The target is a DUF3081 domain-containing protein from Colwelliaceae.

Target sequence: MQNSFDLKTCLMAYNKIIDYGEKDGEVYRLNGFSAWSDFDGYHCFIQYRTVLLTLMFHGKYALDYELKDDLTQFEKHLVKFVSH

Starting nanobody binder, numbered sequentially along the chain: EVQLVESGGGLVQTGDSLRLSCAASGSNLRLSTWAWFRQAPGKQRELVARVIGANYTDYADFAKVRFTISRDTAKQTVYLQMSSLRPEDTAVYYCAVDVGGHNYWGQGTQVTVSS

Computed backbone of the complex, before any changes:
């Protein structure tokens, strides 16, 4: 199930990285997160280690990960990140 | 550094099919986004199709029915299968890869569709 947290939380994280992160080329970095956008700006990405979160239109997002433990760590760090 | 090599372009007739390939060398591309763009003379470059991560695909409206993007992660290769080609599909087709926000572009391959 890829709906362990809502799109609003993902968007808050993305905006926080963009607003407060350090820009390196087209990528913003903060607290181990990286954020950037697709070639034409249609999709936004958040990466933490080996996990990629893709923000899509119409209230959707997707997660790409190898191991469930990697996803669990991503979720834990994302929730903490957004709470501060 | 990532190098992209496109192949499969050429001159074909209306109604033909072509399969474009784009092979990458270099970095680990597991979490990459691959895309095909095209640019016809005098026009802006436009998205044809993309594949994000393992399985998410997205297509331009003109491509949804006639074109299919796919990737082979083991070969670090992406394909564009084009069917029912029309003269308006004539363009240089570019492969692009985004790896962690770093964009890499191929040199392009010419596709020409005669009537």
């Amino acid at each position: 199930m890829q709906n362990s947290f809502d799109l609003k939380t993902c968007l808050m994280a993305y905006n926080k990285i963009i607003d407060y992160g350090e820009k390196d080329g087209e990528v913003y970095r903060l607290n181990g997160f990286s954020a950037w956008s697709d070639f034409d700006g249609y999709h936004c990405f958040i990466q933490y280690r080996t996990v990629l979160l893709t923000l899509m239109f119409h209230g959707k997002y997707a997660l790409d990960y190898e191991l469930k433990d990697d996803l669990t760590q991503f979720e834990k760090h994302l929730v903490k990140f957004v709470s501060h | 550094e990532v190098q992209l090599v496109e192949s499969g372009g050429g001159l074909v007739q209306t109604g033909d099919s072509l399969r474009l390939s784009c092979a990458a060398s270099g970095s680990n591309l597991r979490l990459s986004t691959w895309a095909w763009f095209r640019q016809a003379p005098g026009k802006q470059r436009e998205l044809v199709a993309r594949v994000i991560g393992a399985n998410y695909t997205d297509y331009a409206d003109f491509a949804k029915v006639r074109f299919t993007i796919s990737r082979d992660t083991a070969k670090q290769t992406v394909y564009l299968q084009m069917s029912s080609l029309r003269p308006e599909d004539t363009a240089v087709y570019y492969c692009a890869v985004d790896v962690g926000g770093h964009n890499y572009w191929g040199q392009g391959t010419q596709v020409t569709v005669s009537s």

The structures and binding effects described here are all inferred by computation, and none has been measured.

The first step is D98N, in the binder's CDR3. D98 hydrogen-bonds to target W36 and rests against F39, with its negative charge close to that of target D38. The substitution is predicted to weaken binding. N98 keeps the W36 bond and the F39 contact while removing the apparent repulsion, so the contacts do not explain the loss. The starting design remains the reference, meaning the best design so far, on which each step is made.

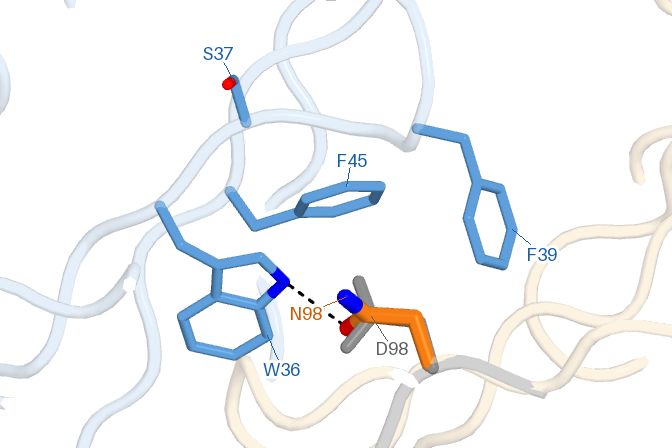
D98N beside target W36, S37, F39 and F45, with the old side chain gray, the new one orange and target residues blue. Each close-up shows one of several predicted models, with close polar atoms joined by dashes; the text goes by what most predictions agree on, which may be fewer bonds.

A54S alters a CDR2 residue whose backbone hydrogen-bonds to target D64. Predicted binding is essentially unchanged, and the reference stands. Serine preserves the backbone bond and adds a side-chain bond to D64. The extra bond may only repay the cost of taking these polar groups out of water.

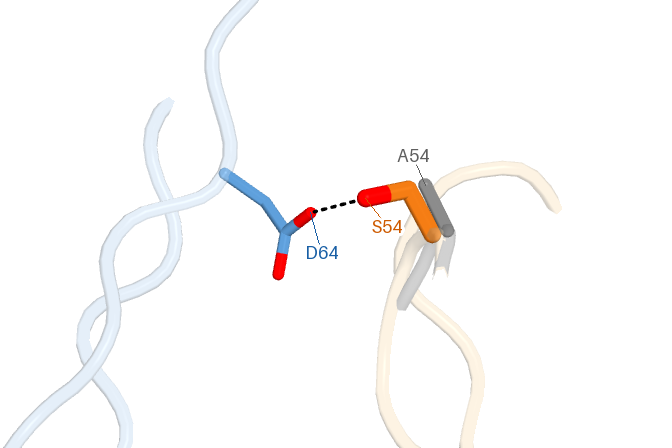
A54S and target D64.

Also in CDR2, I52L replaces an isoleucine that lies against target H43, F45 and T54. This is predicted to weaken binding and is not kept. Leucine still meets H43 and F45 but loses T54. The two side chains are equally large and branch at different points, so the likely difference is their fit within this particular loop.

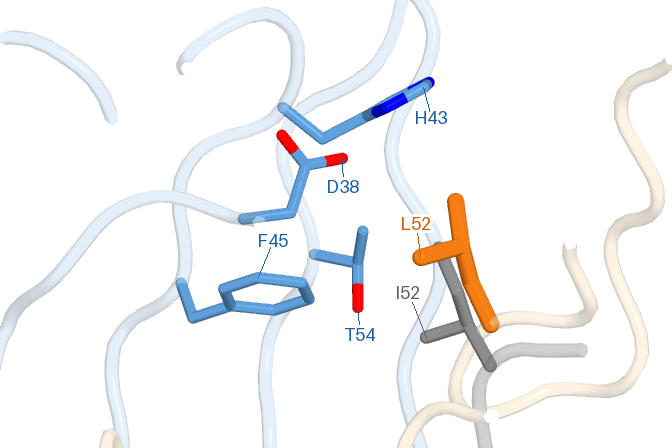
I52L with target D38, H43, F45 and T54.

The next step combines D58Y/V97Y/G101A. In CDR2, D58 contacts target H43, while in CDR3, V97 grazes target F39 and G101 grazes V27 and W36. Together the substitutions are predicted to weaken binding greatly, and they are dropped. The variant has no reliable bound arrangement from which to read contacts. Every side chain grows, making crowding plausible, but no single one can be blamed.

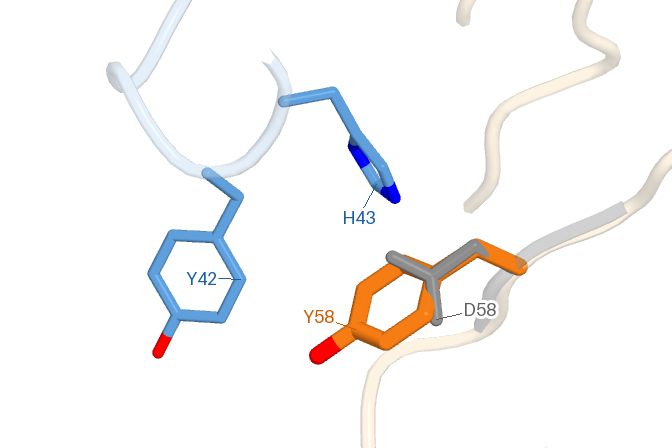
D58Y near target Y42 and H43, with the variant overlaid on the reference pose.

G101S changes only the CDR3 glycine that brushes target V27 and W36. A large weakening of binding is predicted, with no dependable model of the complex, and glycine stays. Since even a small side chain has this effect, the loop may need a backbone conformation or a close approach that only glycine allows. That could also account for the result with G101A in the preceding combination.

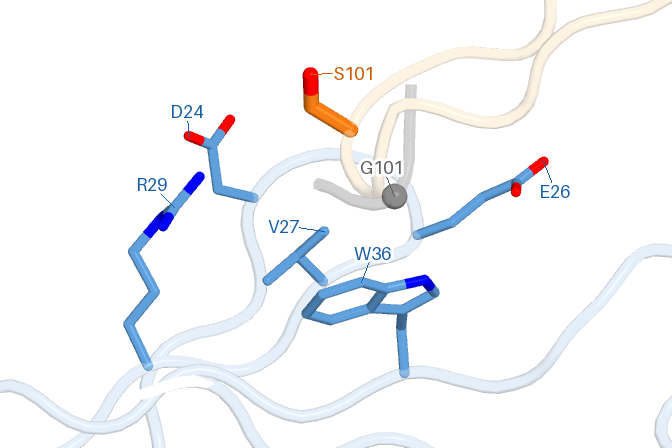
G101S with target D24, E26, V27, R29 and W36.

L31R/S32T/D98Y spans CDR1 and CDR3. L31 sits against target T50, L52 and D64, S32 has no persistent partner, and D98 contacts target W36 and F39. The combination is predicted to weaken binding severely and is discarded. Its placement on the target is uncertain. Arginine brings charge to a partly hydrophobic patch and tyrosine adds bulk beside aromatic rings, although neither possible cause is tested separately.

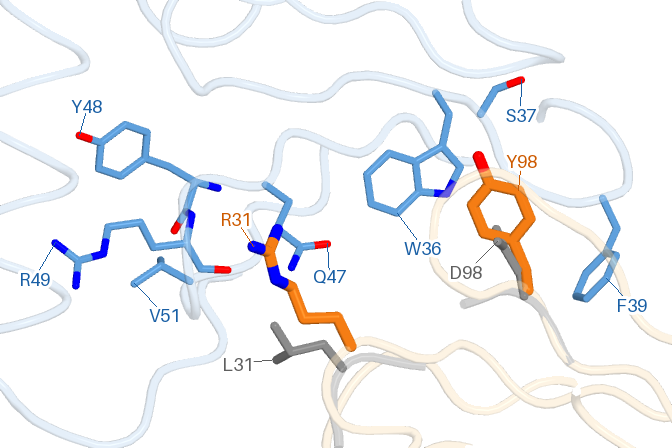
L31R and D98Y overlaid on the reference pose, among target W36, S37, F39, Q47, Y48, R49 and V51.

In CDR1, T33D replaces a threonine in marginal contact with target D38, F39 and F45. Binding is predicted to weaken sharply, so the reference is retained. No convincing complex emerges. A carboxylate here would probably face both repulsion from D38 and the cost of burial next to phenylalanines.

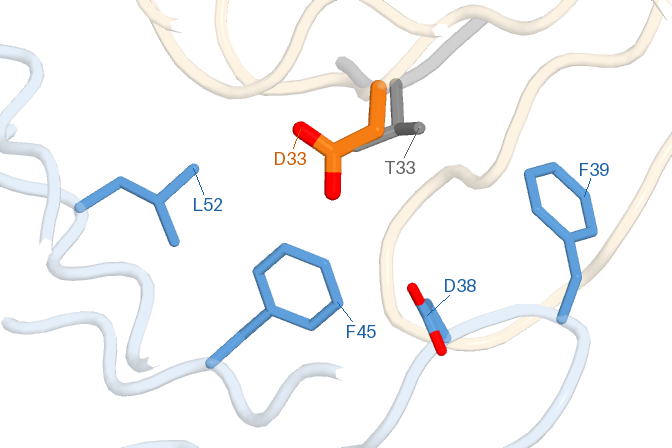
T33D with target D38, F39, F45 and L52.

T33N puts a neutral amide at the same position, where threonine lightly touches those same target residues. It is predicted to weaken binding, though less than aspartate, and is also set aside. N33 contacts target F45 and binder D98 gains contact with W36, but binder I52 loses F45. The comparison suggests that charge explains part of the aspartate penalty, and that threonine's compact, partly nonpolar shape fits better than either replacement.

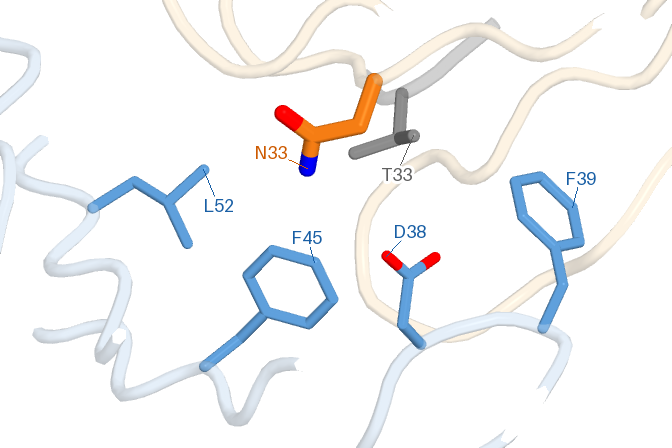
T33N with target D38, F39, F45 and L52.

L31S/I52T/D98Q touches all three loops. L31 meets target T50, L52 and D64, I52 meets H43, F45 and T54, and D98 meets W36 and F39. The set is predicted to weaken binding and is not adopted. S31 keeps target L52 and hydrogen-bonds to D64, while T52 only skims H43. Q98 retains the earlier contacts, lies against W36 and adds a bond to the target S37 backbone. The new polar bonds may not compensate for the hydrophobic contact lost at binder positions 31 and 52.

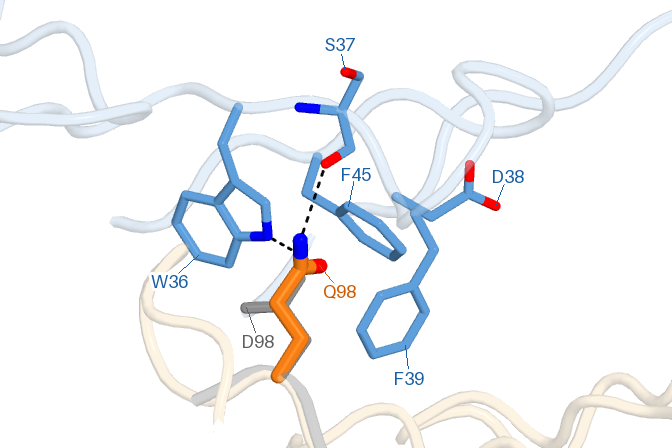
D98Q with target W36, S37, D38, F39 and F45.

V99L lengthens a CDR3 side chain that has no lasting contact with the target. The substitution is predicted to strengthen binding, and this variant becomes the reference. Leucine makes no steady contact either, so the interface offers no direct explanation. An effect on the shape or internal packing of CDR3 is possible.

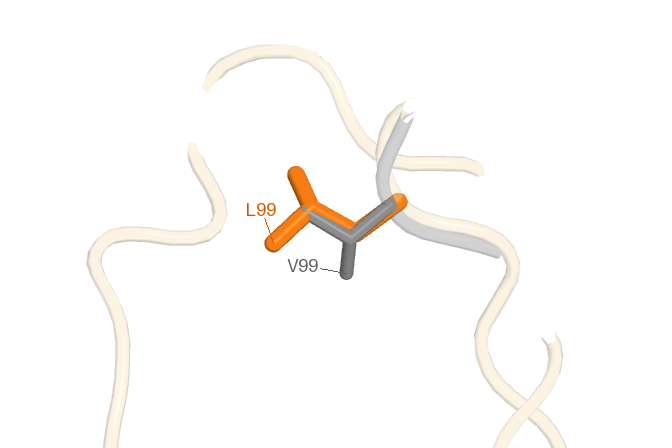
V99L, with no target residue close enough to be drawn.

I52L is now made in the presence of L99, with isoleucine again resting against target H43, F45 and T54. As before, it is predicted to weaken binding, and the reference holds. Leucine keeps H43 and F45 and loses T54. Binder R30 gains a salt bridge to target D64 and binder T33 reaches F45, but A54 loses its backbone bond to D64 and Y56 loses its bond and packing with H43. Leucine alone seems to unsettle the surrounding CDR2 contacts.

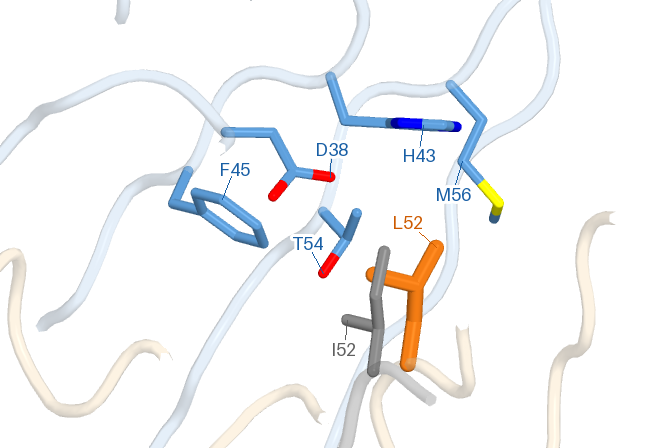
I52L with target D38, H43, F45, T54 and M56.

The following step is I52L/G53A/D98N. I52 contacts target H43, F45 and T54, the neighboring G53 just reaches D64, and D98 engages W36 and F39 close to D38. This combination is predicted to strengthen binding, and all three substitutions enter the reference. Binder L52 now lies against target H43 and M56, and A53 brushes target L52 and D64. N98 bonds to W36 and the S37 backbone and contacts D38 and F39. Binder A54 and Y56 lose the same contacts as in the previous step, so those losses need not be decisive.

I52L and D98N were each predicted to weaken binding on their own, which suggests that their effects depend on context. Alanine might settle CDR2 in a shape that suits leucine, but G53A is never tested alone and cannot be given the credit.

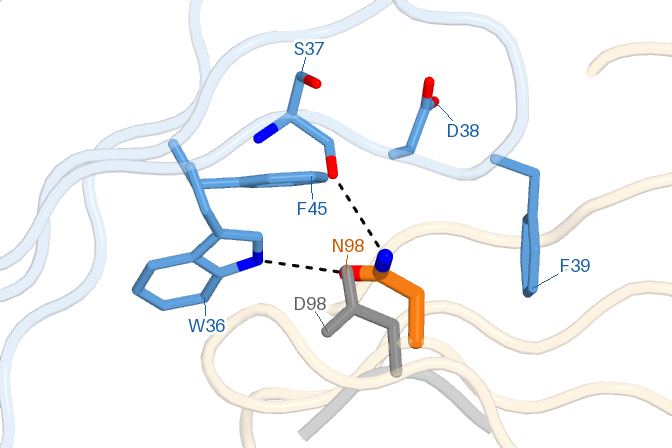
D98N with target W36, S37, D38, F39 and F45.

A35S/D58S introduces serines in CDR1 and CDR2. A35 lies against target F39, and D58 by now only skims target Y42 and H43. The pair is predicted to weaken binding greatly and is left behind. S35 has no stable target contact, and S58 grazes H43. Binder R50 also loses H43, while N98 loses F39 and its bond to the S37 backbone. A hydroxyl may disturb the nonpolar seat for F39, although D58S could contribute as well.

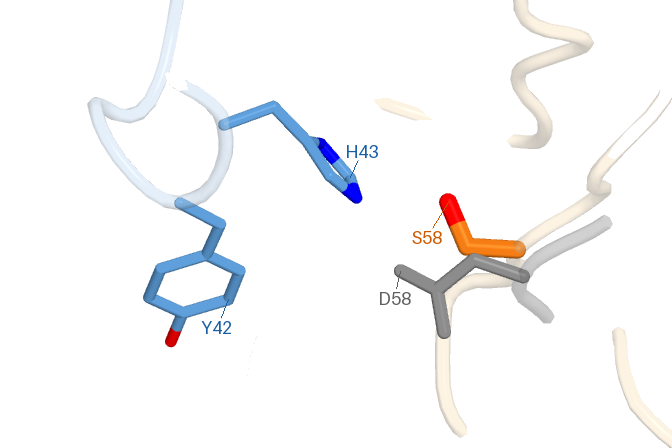
D58S with target Y42 and H43.

Within CDR2, A54S/Y56I replaces an alanine that now only brushes target A62 and D64, and a tyrosine that contacts target M56. Binding is predicted to strengthen, making this variant the reference. S54 restores the backbone bond to D64, and I56 maintains the M56 contact. With the tyrosine's H43 interactions already gone, a smaller aliphatic group may suit the methionine and let the loop approach D64. A54S made no appreciable difference earlier, but in a different loop sequence, so the gain cannot be divided between the two.

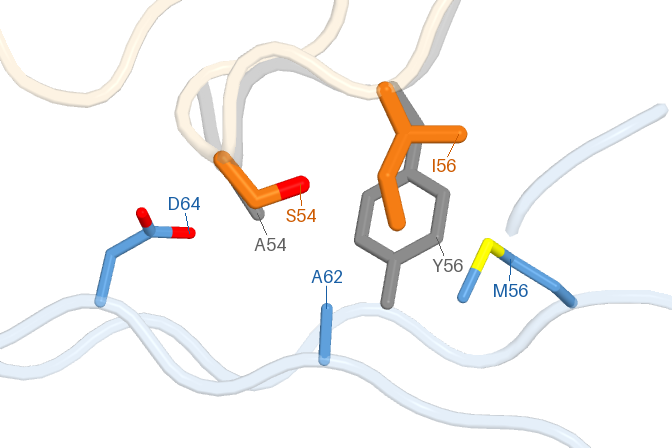
Y56I and A54S with target M56, A62 and D64.

L52Q/N98K/G101L changes both CDR2 and CDR3. Binder L52 contacts target H43 and M56, N98 bonds to W36 and the S37 backbone beside F39, and G101 lightly touches E26, V27 and W36. A large weakening of binding is predicted, and none of the substitutions is kept. The complex cannot be modelled with confidence. Loss of G101 might suffice, given the result with serine, though a polar residue at 52 or a long, charged one at 98 may add to the effect.

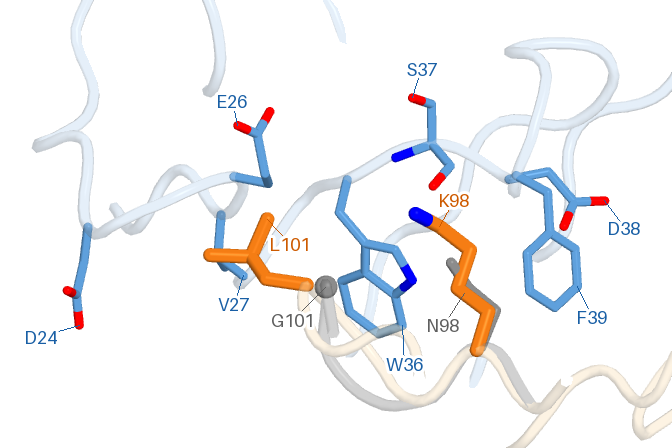
N98K and G101L overlaid on the reference pose, with target D24, E26, V27, W36, S37, D38 and F39.

N98L exchanges the CDR3 amide, which bonds to target W36 and S37 and rests against F39, for a hydrocarbon of similar size. Predicted binding stays about level, and the reference keeps asparagine. Leucine gives up the hydrogen bonds but fits against target W36, D38, F39 and F45, while binder R50 gains packing with D38. On this aromatic surface, hydrophobic contact can apparently stand in for the polar bonds.

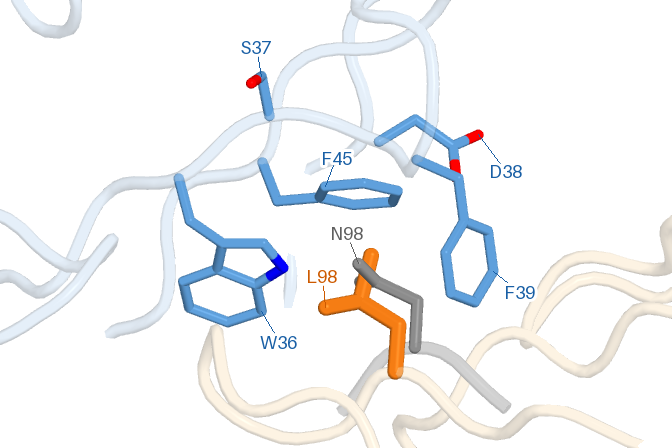
N98L with target W36, S37, D38, F39 and F45.

N55G removes a CDR2 side chain that has no regular partner on the target. It has little effect on predicted binding and is not carried forward. Glycine makes no stable contact either, consistent with a position that contributes little directly even though its neighbors are in the interface.

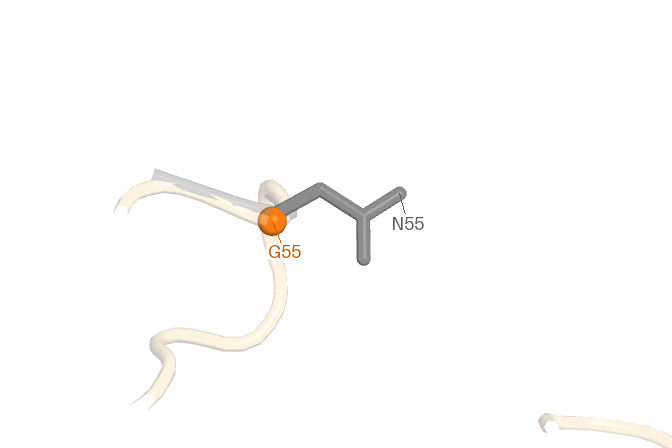
N55G, with no target residue near enough to be shown.

R30Y/S54F places aromatic rings in CDR1 and CDR2. R30 forms a salt bridge with target E66 and bonds to the T50 backbone, while the S54 backbone bonds to target D64. The pair is predicted to weaken binding drastically and is dropped. No trustworthy bound structure results. Tyrosine cannot supply the charge that pairs with E66, and phenylalanine may crowd a site where alanine and serine fit, but the two effects are not separated.

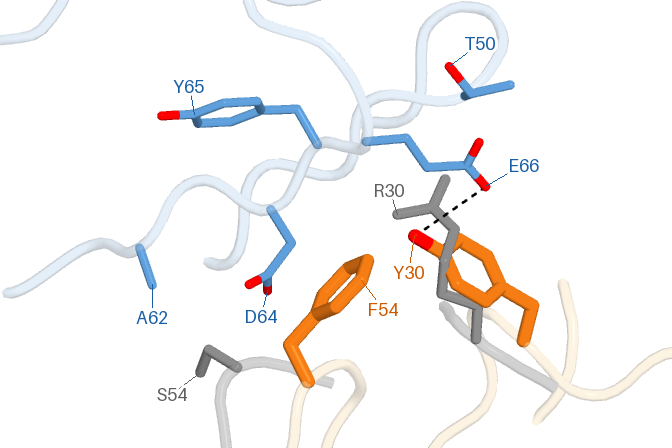
R30Y and S54F overlaid on the reference pose, with target T50, A62, D64, Y65 and E66.

The best design overall carries I52L/G53A/A54S/Y56I/D98N/V99L. It is predicted to bind much more strongly than the starting nanobody, and its interface is modelled with confidence.

Final sequence: EVQLVESGGGLVQTGDSLRLSCAASGSNLRLSTWAWFRQAPGKQRELVARVLASNITDYADFAKVRFTISRDTAKQTVYLQMSSLRPEDTAVYYCAVNLGGHNYWGQGTQVTVSS

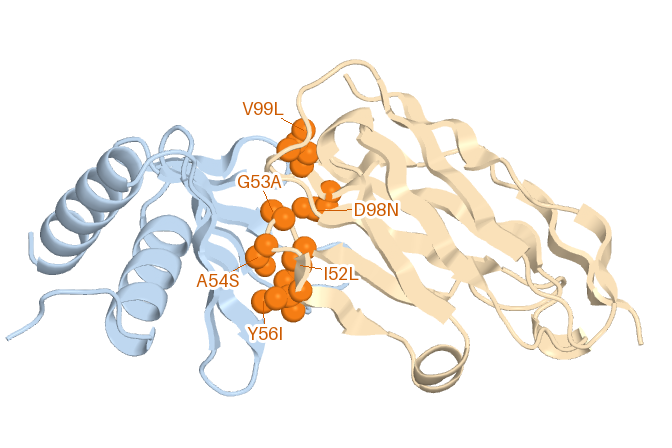
The whole final complex, with the target pale blue, the binder pale orange and the side chains that differ from the start as orange spheres.

The predictions favor a binder that surrounds target F39 with small and aromatic side chains, here A35, F37, A96, N103 and W105. Beside them, position 98 suits a medium-sized neutral residue in the final background, either asparagine bonding to target W36 and S37 or leucine lying against the aromatic rings. The target's acidic loops are met by binder arginines, with R50 pairing with D38 and D40, and R30 with E66. Aliphatic residues cover the strands, with binder L31 against target Q47 and L52, and binder L52 and I56 against target M56, the former also reaching H43. A small residue at binder position 54 lets the backbone bond to target D64.

The predictions also favor keeping binder G101 and T33, and having leucine at 99, although the first two make only slight contact and the last makes no steady one. They argue most directly against a side chain at 101 or a negative charge at 33. Less certainly, because the evidence comes from combinations, they discourage polar replacements at 31, 35 and 52, loss of the arginine at 30, and bulky groups at 54 or 98. An added hydrogen bond does not ensure stronger predicted binding, and the substitutions at 52, 53 and 98 are favored as a set rather than individually.